# Nanobody substitutions against a Nocardia SGNH/GDSL hydrolase

The target was an SGNH/GDSL hydrolase family protein from Nocardia: MNGPGLTALGDSFVEGRGDAAAGGGYRGWVPRLGGQLGLRPAAVRNFGVHGATTSIVLEQQLRRAVSARSGLFGVVVGVNDLVSDFDPDRFERNLGTLFGTLRSTGATVFTASYPDIPARLPVPDGFRALLRERFVFANTVLAAVTAETGTLLLDIAAQSEWERPEVWTADGLHPSSLGHHMFAAGAAELIASRTATTVAA

The starting nanobody, numbered sequentially rather than by an antibody scheme: EVQLVESGGGLVQAGGSLRLSCAASGFTFRYAIMGWYRQAPGKQRVVVASIVDLDTTDYPDSVKGRFTISRDNAKNTVYLQMNSLKPEDTAVYYCAKPNLMTGEAEHWGQGTQVTVSS

A model of the two together, with the target as the first chain:
């Protein structure tokens, strides 16, 4: 039986990189979303880890996340698969297992599409072209897997606002504080539209 | 665990040729971008060839037309064919797997020495 709460799984974007916190560490979209939903800080858990692939999330985060018994899960992972240890069949299977397992708890689960990160990378044109092909594949798989598992999809890849430079840090690799704020606001709107809810917005 | 093992280096006269090999394991090789780098004495490692797919390659001007990178996905092996070798090609040659987001190599082999005599 899941209770009120938000548990987040994924990589550095979930960790909050690009959005430094007062007193050190990162804030990011996770605590921002928790606040917008009216959750106490103790009911918000963030398992995001820099460098995490879908395999790492399955191996090191999923069981702990299920044990949290949260009514809401946010999952953002896959960019590290696409840029490093990429295997398209493993990628699809891992996303299916991840979303399917979390949905089987009865919780609401949301994720986000992958914006055009390749456009911002300092890599040769051939590398960029390969990455764009991988991102198209990844977004196609994500759309299918989220539909199949009943996972909510925040489609930031289709939103031109995510092309703006101020949404990203100067290095172009991490969303800025504005980017994390926009993500939290978008997630809150998505969740509100899909739940018959007494959860504060 | 990612492992990269270079071989095929040696001593060769200027104008000669060598073929380097890199045996790879610990990752899905067919989807990896691979590169060859070299490090001359007292200098930094620099890229001399990269391969995205079977057909997409990139070379700096200093070796273009002389060096050819290729791969055999069935054998998990990357090759560097070096022709028209010059003394300035003398270096330790490394195989590497770059990170596509940063462009920097994440994993390196032990290297193989190439020495080009005049």
């Amino acid at each position: 039986m899941n209770g009120p709460g938000l548990t987040a799984l994924g990589d550095s974007f979930v960790e909050g990189r690009g959005d430094a916190a007062a007193g050190g560490g990162y804030r990011g979209w996770v605590p921002r979303l928790g606040g917008q939903l009216g959750l106490r800080p103790a009911a918000v858990r963030n398992f995001g880890v820099h460098g995490a692939t879908t395999s790492i999330v399955l191996e090191q985060q999923l069981r702990r996340a299920v044990s949290a018994r949260s009514g809401l899960f946010g999952v953002v992972v896959g960019v590290n698969d696409l840029v490093s240890d990429f295997d398209p069949d493993r990628f699809e299977r891992n996303l299916g297992t991840l979303f399917g397992t979390l949905r089987s708890t009865g919780a609401t689960v949301f994720t986000a599409s992958y914006p055009d990160i390749p456009a911002r990378l300092p890599v040769p044109d051939g590398f960029r072209a390969l990455l764009r092909e991988r991102f198209v594949f990844a977004n196609t798989v994500l759309a299918a897997v989220t539909a199949e598992t009943g996972t909510l999809l925040l489609d930031i890849a289709a939103q031109s606002e995510w092309e703006r430079p101020e949404v990203w840090t100067a290095d172009g690799l991490h969303p800025s504080s504005l980017g994390h704020h926009m993500f939290a606001a978008g997630a809150a709107e998505l969740i509100a539209s899909r739940t018959a809810t007494t959860v504060a917005a | 665990e990612v492992q990269l093992v270079e071989s095929g280096g040696g001593l060769v006269q200027a104008g000669g040729s060598l073929r380097l090999s890199c045996a790879a394991s610990g990752f899905t090789f067919r989807y990896a971008i691979m590169g060859w780098y070299r490090q001359a004495p007292g200098k930094q490692r620099v890229v001399v060839a990269s391969i995205v797919d079977l057909d997409t390659t990139d070379y700096p001007d200093s070796v273009k037309g002389r060096f050819t990178i290729s791969r055999d996905n069935a054998k998990n092996t990357v090759y560097l064919q070096m022709n028209s070798l010059k003394p300035e090609d003398t270096a330790v040659y490394y195989c590497a797997k770059p990170n596509l987001m940063t462009g920097e190599a994440e994993h390196w082999g032990q290297g193989t020495q190439v020495t080009v005599s005049s």

All structures and outcomes described here were predicted by a structural model and have not been verified by measurement.

## Side chains across the three binding loops

The first design made the substitution K97T in CDR3, where binder Lys97 only grazed target Ser84 and Asp85. Given K97T, the model expected weaker binding than for the starting design. It could not place the variant reliably on the target, so no contacts explained the loss. Lys97 stayed.

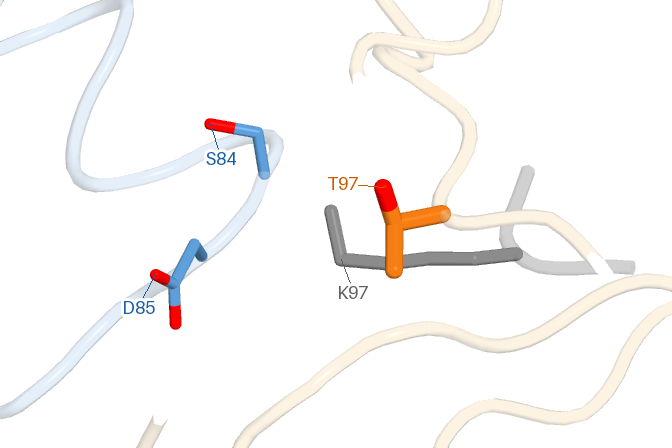
K97T beside target Ser84 and Asp85, with the old side chain gray, the new one orange and target residues blue. Only one of the repeated predictions is pictured each time, with dashes for its possible hydrogen bonds; the text counts only contacts that most of the models share.

In CDR2, T56I replaced a threonine that rested against target Gly126. With it, the binder was predicted to grip better, and this became the best design so far. Ile56 reached target Phe127 and Leu130 as well as Gly126, suggesting that a larger, nonpolar side chain suited this greasy helix. Elsewhere, binder Lys97 gained a hydrogen bond to the backbone of target Ser84, while binder Leu100 lost its backbone bond to target Val83.

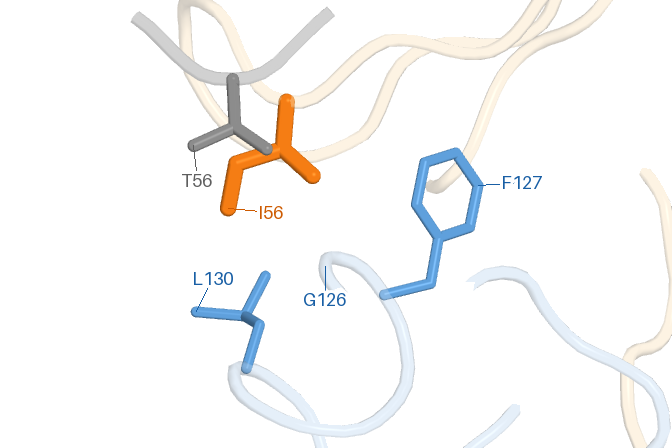
T56I with target Gly126, Phe127 and Leu130.

L100W changed a CDR3 leucine that, at this stage, lay against target Val123. The binder bearing it was predicted to engage less tightly than the best design so far, and Leu100 remained. Trp100 touched target Val83, Phe127 and Leu131, and binder Met101 reached target Leu121. These added contacts did not explain the decline, though the rigid ring may have fitted awkwardly.

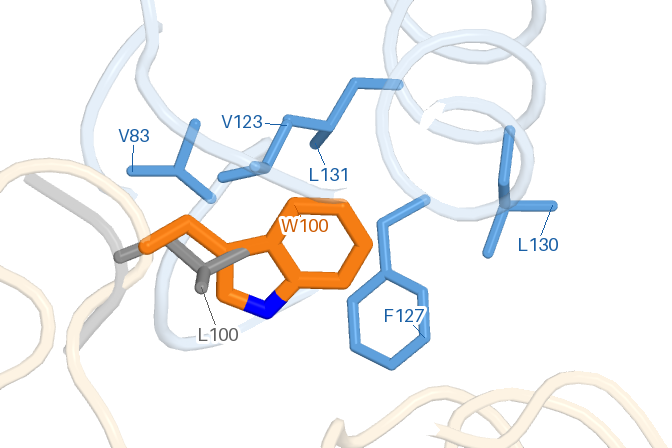
L100W among target Val83, Val123, Phe127, Leu130 and Leu131.

Y31K altered CDR1, where Tyr31 contacted target Phe86 and Pro88 and made a backbone hydrogen bond to target Arg134. The substitution lowered predicted affinity and was dropped. Lys31 kept only Pro88, and binder Thr28 stopped packing against target Asp87. Binder Lys97 traded its bond to target Ser84 for a salt bridge with Asp85, and binder Leu100 regained its backbone bond, but these apparently could not make up for the aromatic ring.

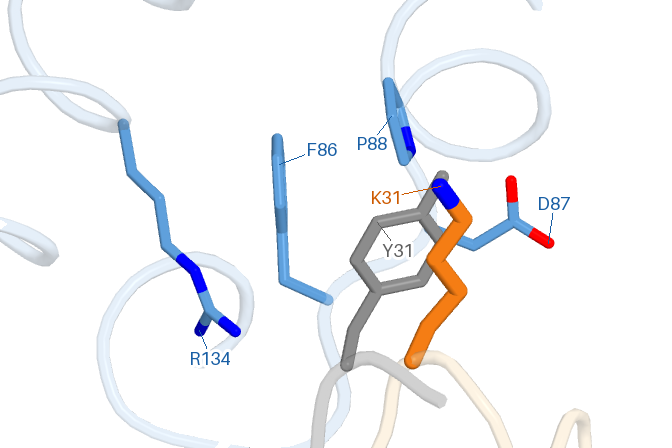
Y31K with target Phe86, Asp87, Pro88 and Arg134.

## Around target Pro124 and Phe127

I33L exchanged a CDR1 isoleucine, only in glancing contact with target Val83 and Phe127, for its isomer. Carrying I33L, the binder was predicted to bind far better than the best design so far and took its place, retaining T56I. Leu33 settled against Phe127. Binder Asn99 gained contact with target Val83 and a hydrogen bond to Ser84, while binder Leu100 left target Val123 and recovered its backbone bond with Val83. Moving the side chain's branch one carbon outward probably helped neighbouring CDR3 to seat.

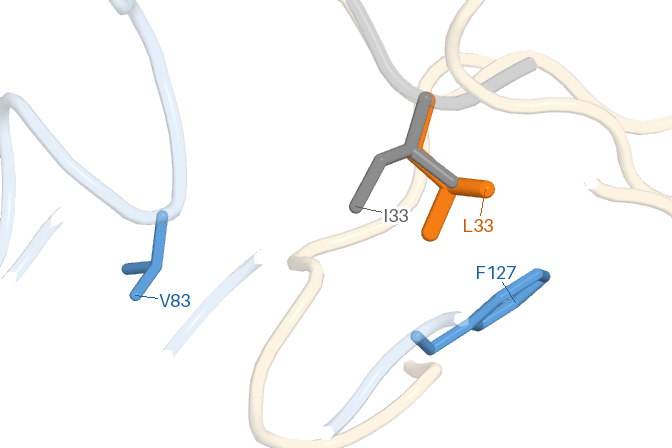
I33L with target Val83 and Phe127.

V52I added one carbon to a CDR2 valine nestled against target Phe127 and Leu130. The model expected diminished binding, so Val52 stayed. Ile52 touched the same pair, but three CDR3 contacts disappeared: Asn99 with target Val83, Leu100 with target Leu131, and the hydrogen bond from Glu106 to target Ser84. Even this little extra bulk may have shifted the binder.

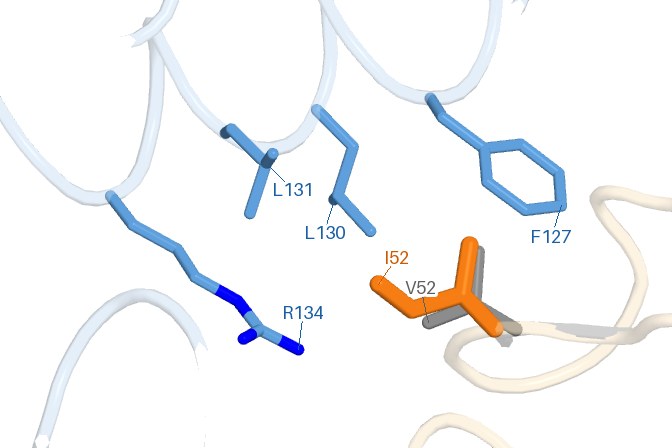
V52I near target Phe127, Leu130, Leu131 and Arg134.

D58P replaced the CDR2 aspartate that leaned on target Pro124. With this substitution, the modelled grip was far worse than that of the best design so far, and Asp58 was retained. No dependable bound arrangement emerged. Proline restricts the backbone and lacks an amide hydrogen, so it might have distorted the binder locally.

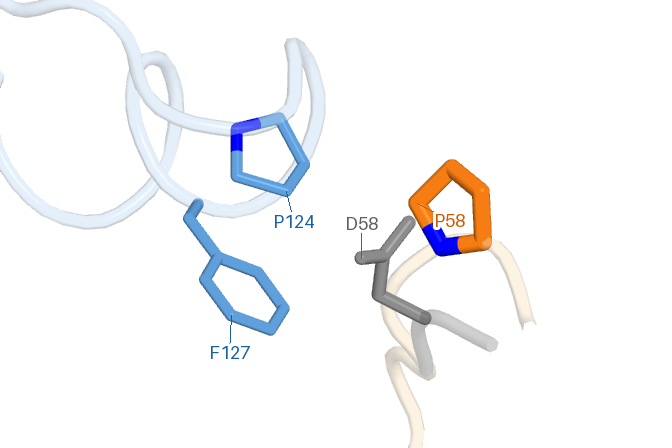
D58P laid onto the earlier design's pose, beside target Pro124 and Phe127.

V52M put a longer, flexible chain in place of the valine touching target Phe127 and Leu130. In the model, this binder engaged far less tightly than the best design so far, and it was set aside. Met52 additionally reached target Leu131, and binder Asp53 formed a salt bridge with target Arg134. However, binder Asn99 lost target Val83, and binder Leu100 lost both its backbone bond and its contact with Phe127. As with isoleucine, a larger residue here seemed to displace CDR3.

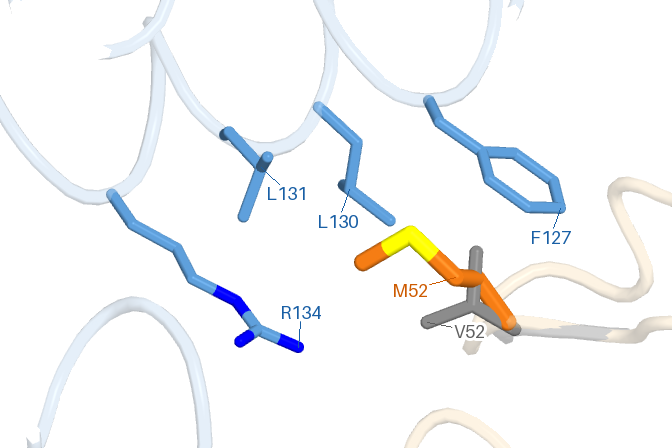
V52M near target Phe127, Leu130, Leu131 and Arg134.

## Along CDR1 and CDR3

T28I changed a CDR1 threonine that both packed against and hydrogen-bonded to target Asp87. It lowered computed affinity sharply, so Thr28 stayed. Ile28 still touched Asp87 but had no hydroxyl to bond with it. The same exchange that suited the nonpolar surroundings of binder position 56 probably failed here because it left a carboxylate without its polar partner.

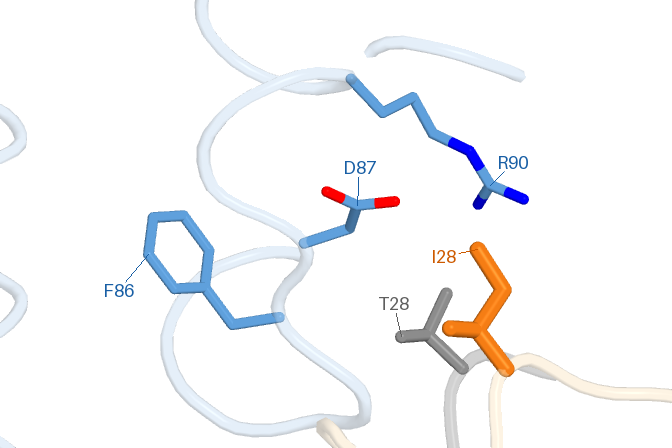
T28I with target Phe86, Asp87 and Arg90.

G103L gave a side chain to a CDR3 glycine that had no lasting contact with the target. Carrying it, the binder was predicted to bind better, and G103L joined T56I and I33L in the best design so far. Leu103 lay against target Val123 and Phe127. It likely helped by covering more hydrophobic surface while leaving the other contacts intact.

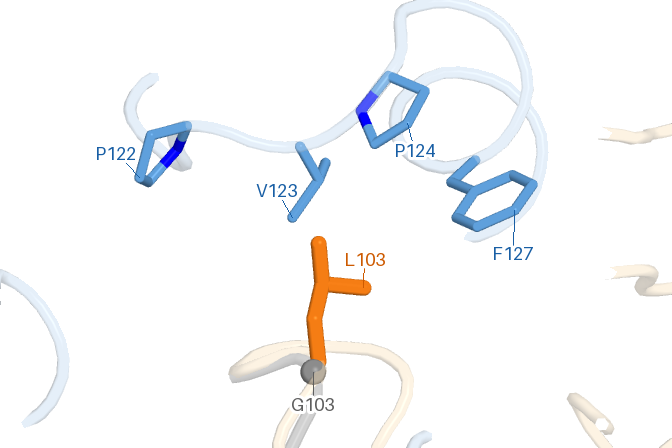
G103L with target Pro122, Val123, Pro124 and Phe127.

F27N replaced a CDR1 phenylalanine that merely brushed target Asp85. Given F27N, the model expected greatly diminished binding, and Phe27 was kept. Asn27 made no persistent target contact, and hydrogen bonds vanished from binder Thr28 to target Asp87 and from binder Asn99 and Glu106 to target Ser84. The ring probably supported the loops from within, a role easily missed by looking only at target contacts.

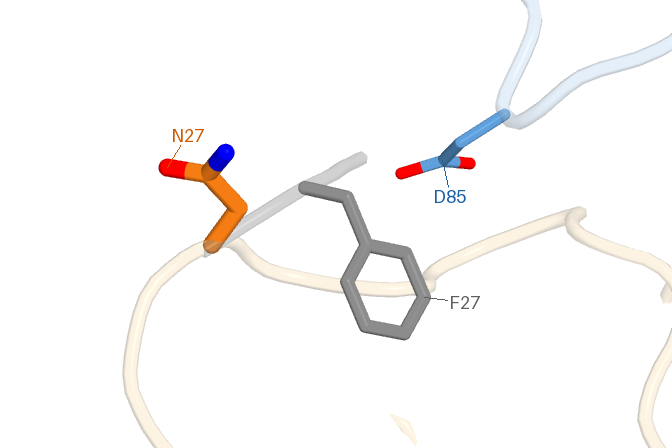
F27N beside target Asp85.

L100G removed the side chain of binder Leu100, which by now contacted target Val83, Phe127 and Leu131 and bonded backbone to backbone with Val83. The predicted grip was far worse than that of the best design so far, so leucine stayed. Gly100 made only a backbone hydrogen bond to target Ser84. Binder Ser50 and Ile56 lost target Phe127, and binder Asn99 lost target Val83. An empty space and a floppier loop plausibly loosened the wider interface.

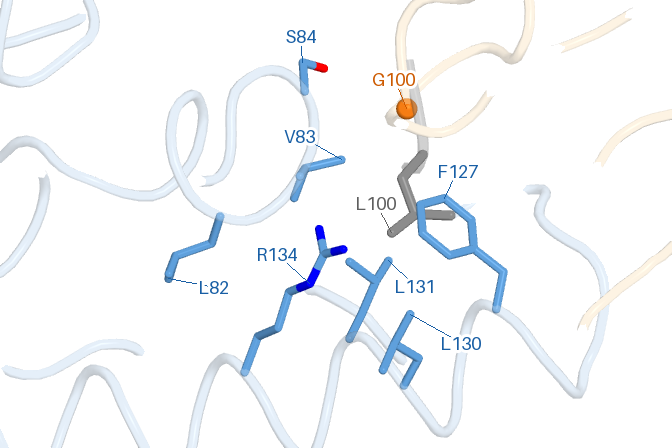
L100G among target Leu82, Val83, Ser84, Phe127, Leu130, Leu131 and Arg134.

N99Y enlarged the CDR3 asparagine that touched target Val83 and hydrogen-bonded to Ser84. The binder bearing it was computed to engage far less tightly than the best design so far and was not carried forward. Tyr99 pressed against Ser84 without bonding to it. Binder Glu106 also lost its bond to that serine, and binder Met101 lost target Val79. The ring was probably too large for this compact polar site.

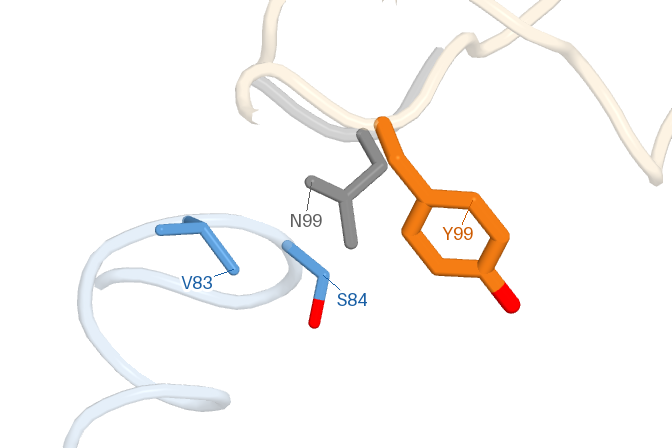
N99Y with target Val83 and Ser84.

## CDR2 and CDR3 against the target's helices

I56F placed an aromatic ring where binder Ile56 spanned target Gly126, Phe127 and Leu130. It reduced predicted affinity relative to the best design so far, and Ile56 remained. Phe56 kept Gly126 and Phe127 but missed Leu130. Threonine had missed it too, suggesting that isoleucine's size and branched shape best matched this surface.

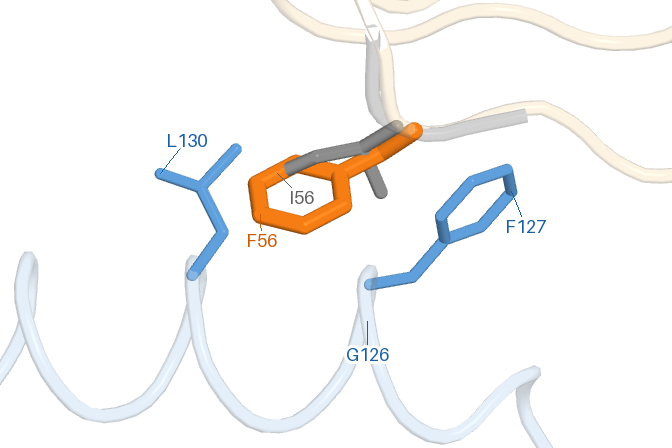
I56F with target Gly126, Phe127 and Leu130.

K97L replaced the CDR3 lysine that hydrogen-bonded to the backbone of target Ser84. Carrying K97L, the binder was expected to bind worse than the best design so far, so Lys97 stayed. Leu97 found no stable partner on the target. Binder Thr28 gained a backbone bond to target Asp85, but binder Asn99 and Glu106 lost their bonds to Ser84. Like threonine, leucine lacked the reach and amino group that may have organized this network.

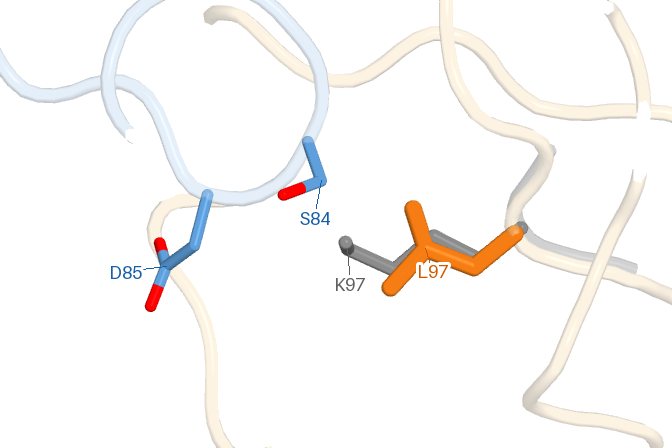
K97L beside target Ser84 and Asp85.

L100F exchanged the CDR3 leucine lying against target Val83, Phe127 and Leu131 for phenylalanine. Here the model expected weaker binding than for the best design so far, and Leu100 was retained. Phe100 kept those contacts and the backbone bond, and added target Leu130 and Arg134. Meanwhile, binder Asp53 lost Leu130 and binder Asn99 lost Val83. As with tryptophan, the ring may have been too bulky to fit well, despite touching more of the target.

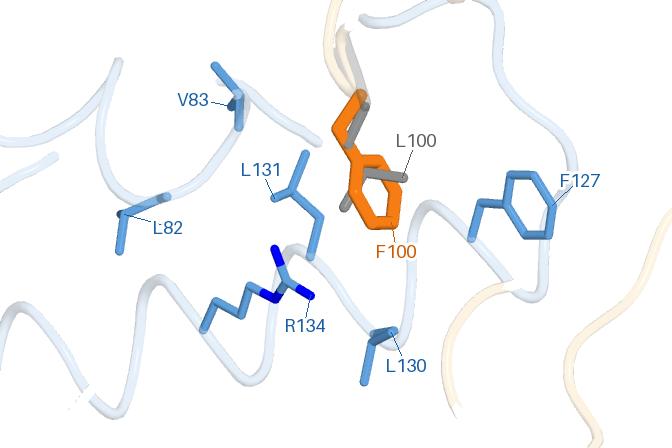
L100F among target Leu82, Val83, Phe127, Leu130, Leu131 and Arg134.

## The whole interface

The best design overall combined I33L, T56I and G103L, and was predicted to bind far better than the start: EVQLVESGGGLVQAGGSLRLSCAASGFTFRYALMGWYRQAPGKQRVVVASIVDLDITDYPDSVKGRFTISRDNAKNTVYLQMNSLKPEDTAVYYCAKPNLMTLEAEHWGQGTQVTVSS

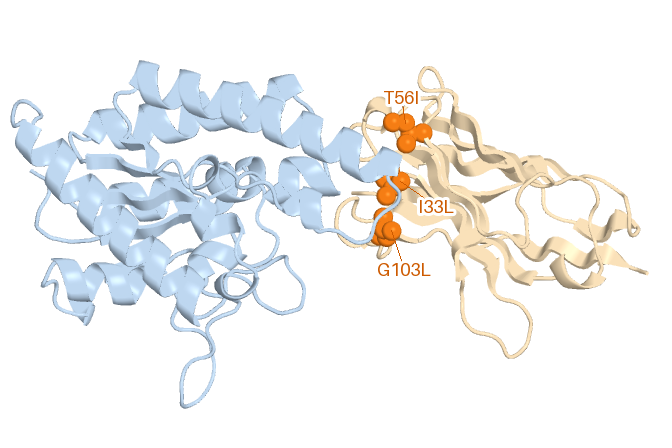
The final complex, with the target pale blue, the binder pale orange and the side chains changed by I33L, T56I and G103L as orange spheres.

The predictions favored aliphatic side chains of the right shape around target Phe127: leucine at binder positions 33, 100 and 103, isoleucine at 56 and the smaller valine at 52. On the polar side, they favored binder Lys97, Asn99 and Glu106 bonding to target Ser84, and binder Thr28 bonding to target Asp87. They also favored keeping the binder's aromatic Tyr31 against target Phe86 and Pro88, and its Phe27 as a likely loop support.

The predictions disfavored rings at binder positions 56, 99 and 100, extra bulk at 52, glycine at 100, proline at 58 and nonpolar replacements at 28 and 97. Added hydrophobic contact was favored where it left the hydrogen bonds to target Ser84 and Asp87 in place and fitted the available space.